Designing a minibinder against a Rieske protein

A tryptophan, with its broad, flat indole ring, sits in a loop of our target, the Rieske (2Fe-2S) protein from Sphingomonas vulcanisoli. The sequence used here may represent just one domain of that protein. The binder is a helical minibinder of 74 residues. Every structure and effect described is a prediction, with no binding measurements behind it.

Target sequence: MSNAFQEAWISVAAVGDVIEEKPTVAKVDEAEIAIFKIDGEYFAISNVCTHVWAPLSRGRRDGFVIACPLHWGLFDIRDGSCQGGPVDVDLASYDVRVVDERIEVRLRN

Starting binder: RRERIFRLFREFFKEKGVEDEDDMLDYIRANASNRAFYLEIYNFVKRRLGGEELSLMEFENYFIDFMEELEARR

Backbone model:
Amino acid sequence: MSNAFQEAWISVAAVGDVIEEKPTVAKVDEAEIAIFKIDGEYFAISNVCTHVWAPLSRGRRDGFVIACPLHWGLFDIRDGSCQGGPVDVDLASYDVRVVDERIEVRLRN
Amino acid sequence: RRERIFRLFREFFKEKGVEDEDDMLDYIRANASNRAFYLEIYNFVKRRLGGEELSLMEFENYFIDFMEELEARR
Repeated sequence: MSNAFQEAWISVAAVGDVIEEKPTVAKVDEAEIAIFKIDGEYFAISNVCTHVWAPLSRGRRDGFVIACPLHWGLFDIRDGSCQGGPVDVDLASYDVRVVDERIEVRLRN
Repeated sequence: RRERIFRLFREFFKEKGVEDEDDMLDYIRANASNRAFYLEIYNFVKRRLGGEELSLMEFENYFIDFMEELEARR
């Protein structure tokens, strides 16, 4: 049972396409994922704000904090946790790795 | 389609008594934390598109574009 539920790593972007200035958005099954490159490291969180469902990729980033473009709710890019504003539900966050110049994410676990 | 949707955004605010674009931006910012505000605008626009599909995500991208245009005209 537990082995059957371990999700595979999914290739979502070329490393060269993910830049520090703006997140890359990938659609994986039903999830829309924002992939951030910060100080040479990669992070993946849901691109859908939990308050008003706005695309977080359109928001302002300051360090590890992304602000919703519609209501300025704040989330930590590293783990999806609420950091302020009118948000009270954390974003989904995803494990990320680099294999063969590709960014891979794992949707569960 | 964009210009039609932007015209509908302006009509929404006009019905609220907000015609000046600087006042529109202030009105949006004053209501930004209210989920129902965005849903009200979304439904207003959907009802006036004559059956055209408009997903919530598409609406939000248009609305972000609209806000950016309001800011750029100042």

Each variant is built on, and compared with, the best design so far, called the current lead. Mutations always refer to the binder. We begin with the starting design, which cannot be placed on the target with confidence.

Predicted binding after M57W, in helix 4, remains comparable. The new tryptophan is modeled against the target's E32 and P55, but finding somewhere to rest a large ring brings no clear benefit. The starting design stays the current lead.

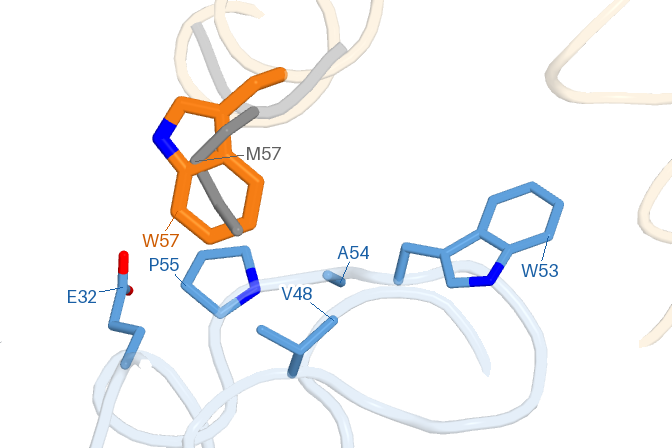
M57W near target E32, V48, W53, A54 and P55, with the old side chain gray, the new one orange and target residues blue. These views use one predicted model apiece and draw its polar contacts as dashes; a bond that most other predictions lack is treated as absent in the text.

Next comes R35H/N61F, in helices 3 and 4, and it appears in the model to impair binding. Both mutations put rings in place of polar side chains. Neither design has a reliable placement, so contacts cannot explain the decline, and the pair is dropped.

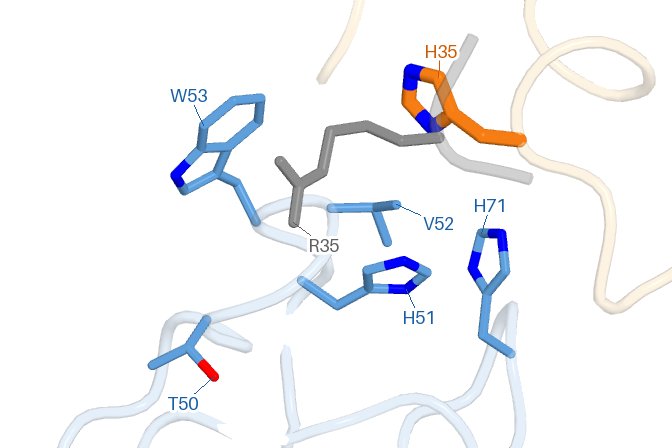
R35H with target T50, H51, V52, W53 and H71.

For F6L, the prediction is that binding holds steady. This shrinks a hydrophobic side chain in helix 1, and the binder's position on the target remains uncertain. The current lead is unchanged.

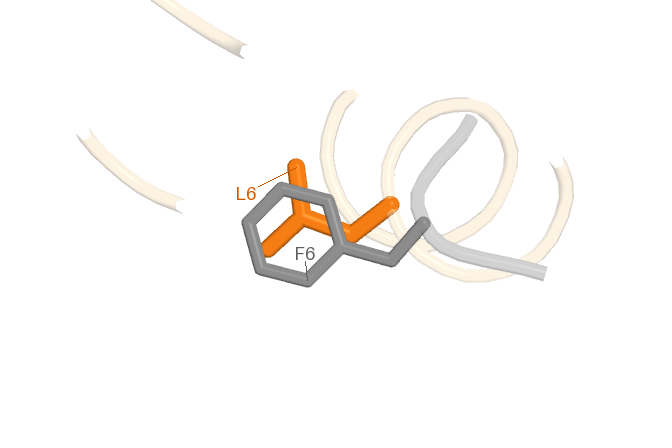
F6L, with no target residue close enough to draw.

Predicted binding after E60F improves greatly. The binder now has a defined placement, with F60 in helix 4 lying against the target's W53, A54, P55 and L70. That patch is nonpolar, and covering it with a phenyl ring is probably much easier than with a carboxylate, which must shed water without finding an opposite charge. This variant becomes the current lead.

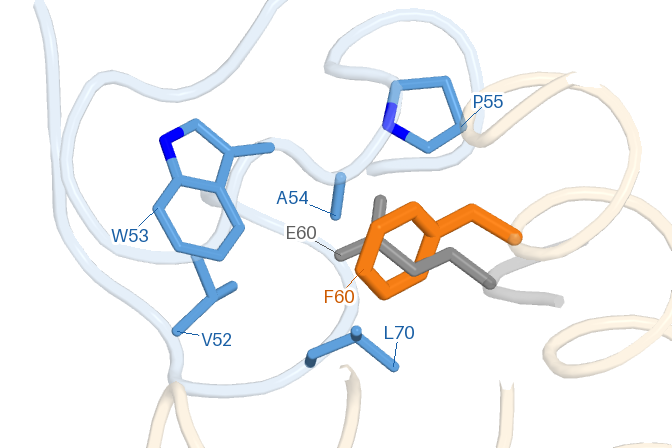
E60F beside target V52, W53, A54, P55 and L70.

Modeling R35K suggests that it impairs binding. In helix 3, R35 hydrogen bonds to the backbone of target H51 and lies against H51 and W53. Lysine keeps those neighbors and adds V52, but loses the hydrogen bond. Positive charge alone seems insufficient without arginine's reach and flat guanidinium group, and R35 stays.

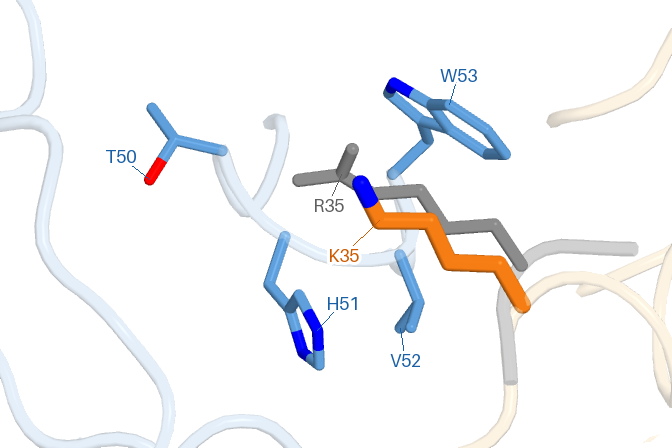
R35K among target T50, H51, V52 and W53.

With D65S, binding is expected to deteriorate. D65 in helix 4 forms a salt bridge with target R58, whereas serine offers only a neutral hydrogen bond. The binder's I64 gains contact with target L70, but that apparently cannot repay the lost charge pairing. The aspartate is kept.

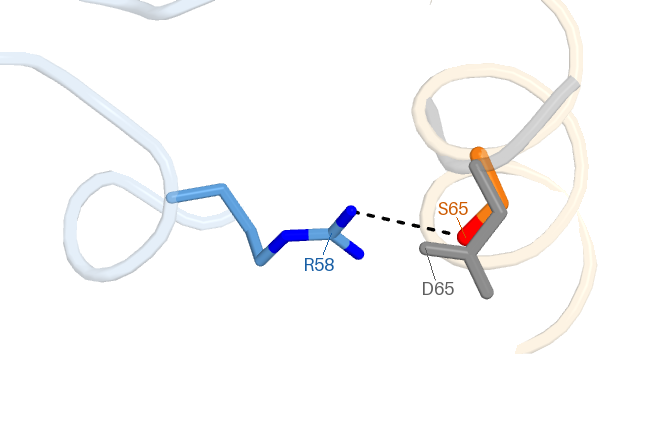
D65S beside target R58.

Predicted binding after A32F/S33T deteriorates sharply. The original loop residues only graze the target, around H71. F32 now reaches target H71 and W72, while T33 meets P86 and H51, bonding to the latter through its own backbone. Elsewhere, target L70 gains the binder's I64 and loses M67. Extra bulk may strain this loop, though neither mutation can be singled out. Both are discarded.

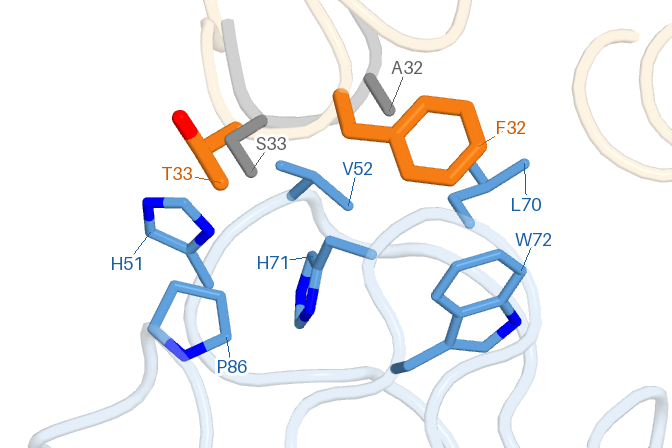
A32F/S33T with target H51, V52, L70, H71, W72 and P86.

The next variant, D22G/F60L, is predicted to enhance binding. Position 22, in helix 2, has no lasting target contact with either residue. L60 keeps only target W53 from phenylalanine's patch, but the binder's R35 gains a hydrogen bond to the H51 side chain and I64 reaches L70. A smaller hydrophobe may let its neighbors settle closer, although D22G could also contribute. Both mutations enter the current lead.

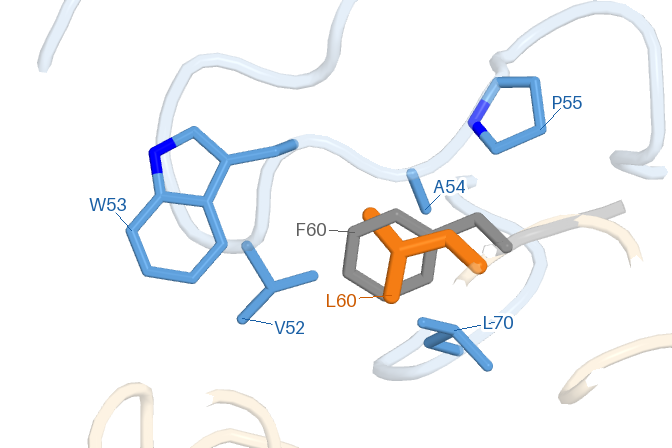
F60L beside target V52, W53, A54, P55 and L70.

For A32L/E68W, the forecast is weaker binding. L32 adds target L70 to alanine's contact with H71. In helix 4, W68 rests against target R58 where glutamate made a salt bridge, and the binder's R35 loses its bond to the H51 side chain. The lost polar interactions plausibly outweigh the added packing, but the two mutations cannot be separated. Neither is kept.

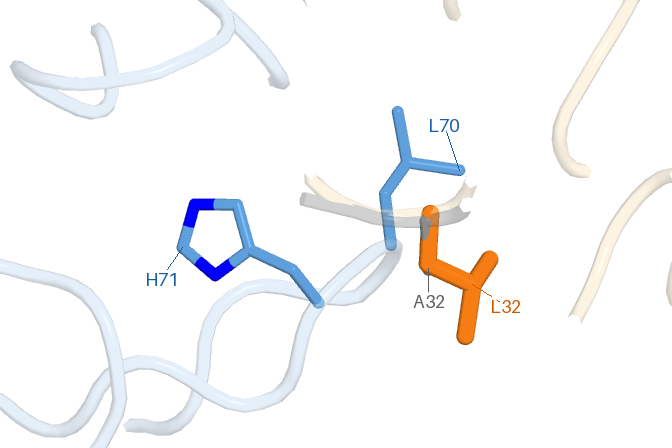
A32L with target L70 and H71.

Predicted binding after R35H, now on its own, falls steeply. Histidine preserves the hydrogen bond to the backbone of target H51, stays against H51 and W53, and adds V52. However, the bond to the H51 side chain disappears, as does binder M57's contact with target E32. A short, mostly neutral ring probably cannot span what arginine does, so R35 remains.

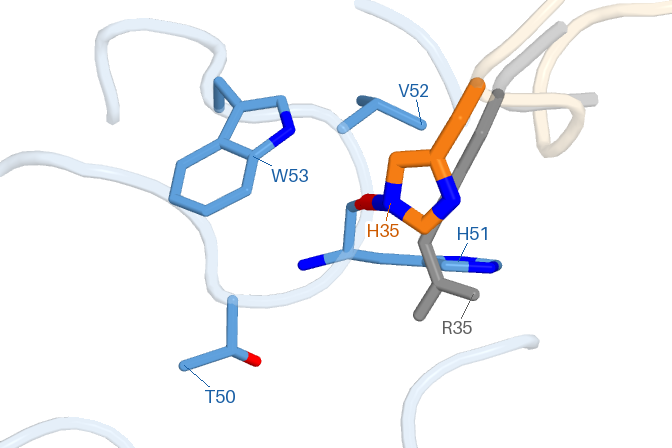
R35H among target T50, H51, V52 and W53.

In the model, L39Y appears to impair binding severely. Both side chains touch target W53 from helix 3, but with tyrosine, the binder's R35 loses its bond to the H51 side chain and M57 leaves target E32. The larger ring may push the surrounding interface out of alignment. Leucine stays.

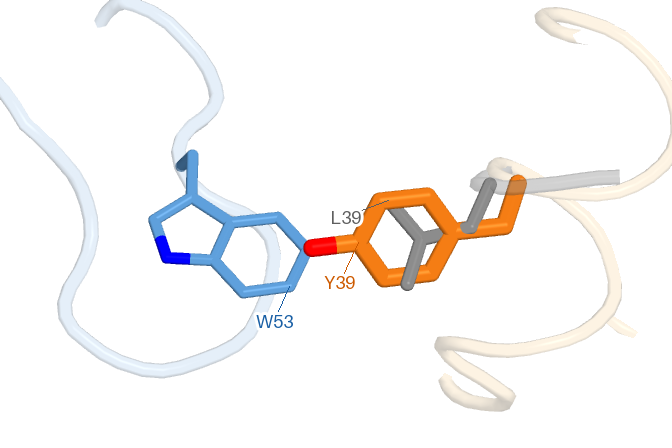
L39Y against target W53.

The prediction for L60F/I64Y is that binding deteriorates greatly. In the current lead, L60 touches target W53 while I64 nestles among P55, R58, P69 and L70. With aromatics one helical turn apart, the binder can no longer be placed reliably. F60 was accommodated earlier, so crowding from Y64 or from the combination is a reasonable guess. The pair is rejected.

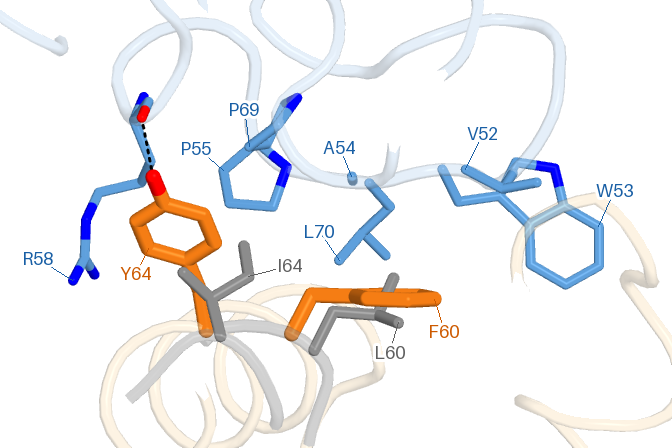
L60F/I64Y with target V52, W53, A54, P55, R58, P69 and L70.

Computed binding after Y38H deteriorates. Either ring, projecting from helix 3, touches target V52 and L70, so the contacts do not explain the difference. The smaller, more polar histidine probably covers these aliphatic side chains less well, and tyrosine is retained.

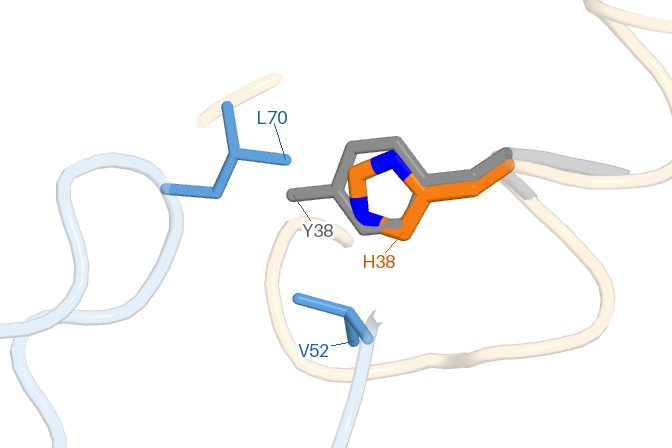
Y38H beside target V52 and L70.

When N61D is modeled, it appears to impair binding. N61 in helix 4 hydrogen bonds to target R58 through both backbone and side chain. Aspartate keeps the backbone bond and forms a salt bridge, while binder M57 loses contact with target E32. Since the binder's D65 and E68 already serve R58, another carboxylate may add more repulsion than attraction. N61 stays.

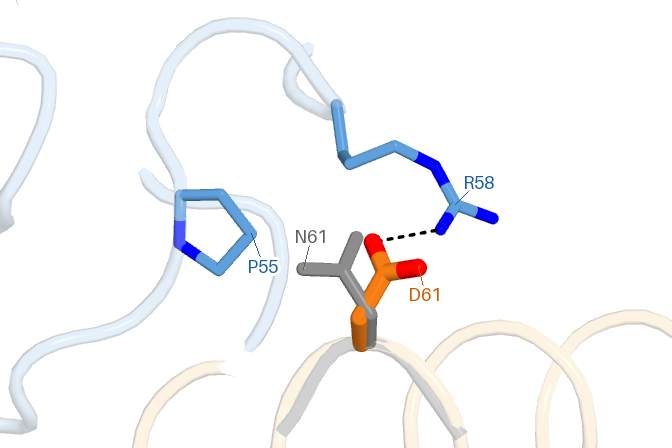
N61D near target P55 and R58.

For R29Y, binding is predicted to improve. The arginine in helix 2 has no persistent partner on the target, whereas tyrosine lies against target W72, which the binder's A32 now touches too. An aromatic ring suits an indole surface, and it seems to extend the interface without displacing anything. This variant becomes the current lead.

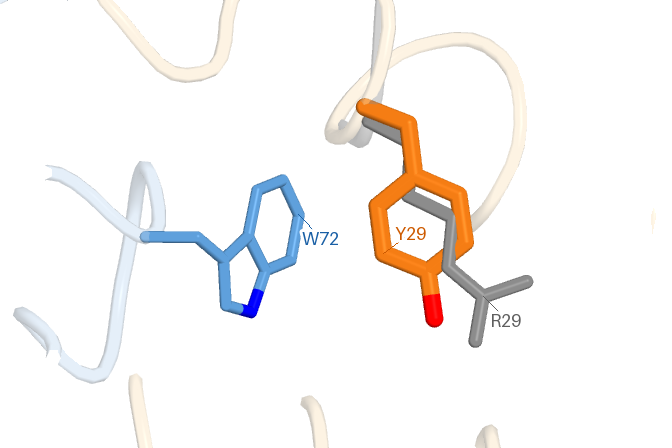
R29Y against target W72.

Predicted binding after F6L, tried in this new background, remains comparable. Neither side chain makes sustained contact with the target, which probably explains why the swap matters little. The current lead keeps F6.

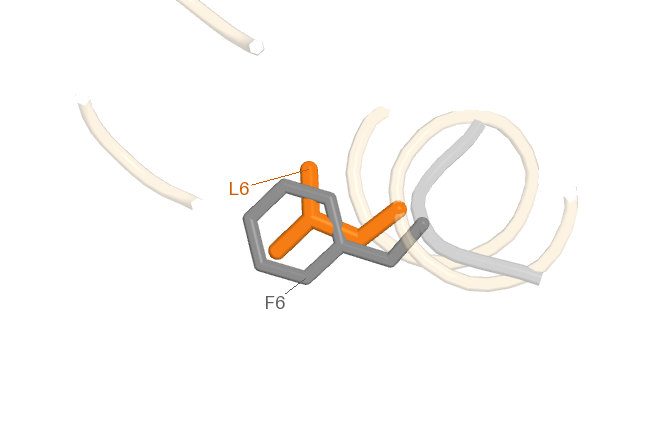
F6L, with no target residue near enough to show.

Modeling S33Q/I64V points to much weaker binding. Q33 retains serine's backbone bond to target H51 and its contact with P86, and V64 has the same neighbors as isoleucine. Binder M57 gains target V48, but R35 loses its bond to the H51 side chain. A bulkier loop residue or looser packing at position 64 could be responsible, and neither mutation is carried forward.

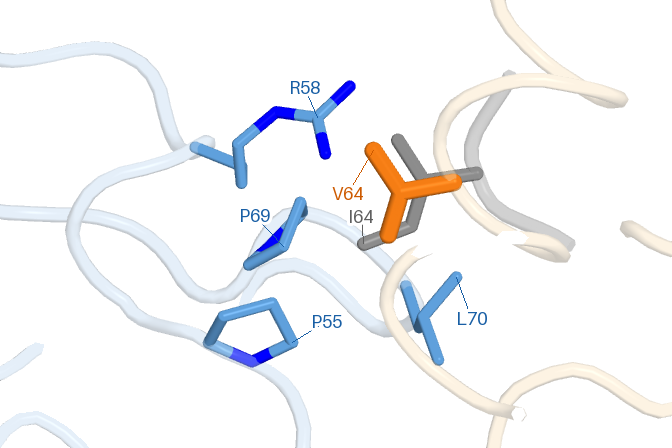
I64V among target P55, R58, P69 and L70.

The best design overall is therefore the R29Y variant, which differs from the start by D22G/R29Y/E60L. It is predicted to bind far better than the starting design, and its interface is modeled with confidence.

Final binder: RRERIFRLFREFFKEKGVEDEGDMLDYIYANASNRAFYLEIYNFVKRRLGGEELSLMEFLNYFIDFMEELEARR

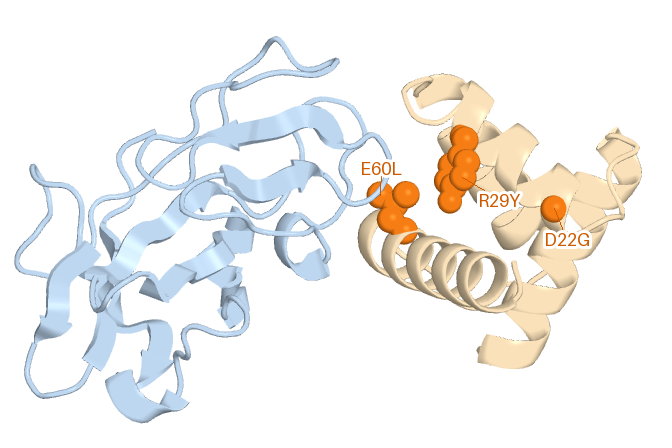
The final complex, with the target pale blue, the binder pale orange and side chains that differ from the start as orange spheres.

For this target, the predictions favor nonpolar cover around W53, supplied by the binder's L39, L56 and L60, with M57 on target P55. Position 60 does much better with a hydrophobic residue than with glutamate. The binder's Y38, I64 and M67 extend that cover over target L70, with Y38 also reaching V52 and I64 reaching P55 and P69. A tyrosine at binder position 29 is favored for engaging target W72.

The preferred polar partners are specific. Target H51 is best served by an arginine at binder position 35, bonding to both its backbone and side chain, alongside the backbone of S33. Target R58 is paired with acidic residues at binder positions 65 and 68 and a neutral amide at 61.

The predictions argue against lysine or histidine at binder position 35, histidine at 38, tyrosine at 39, aspartate at 61 and serine at 65. They also lean toward small residues at 32 and 33 and isoleucine at 64, although those positions were changed only in paired mutations. An added contact is most promising when it leaves the existing interactions with target H51 and R58 intact.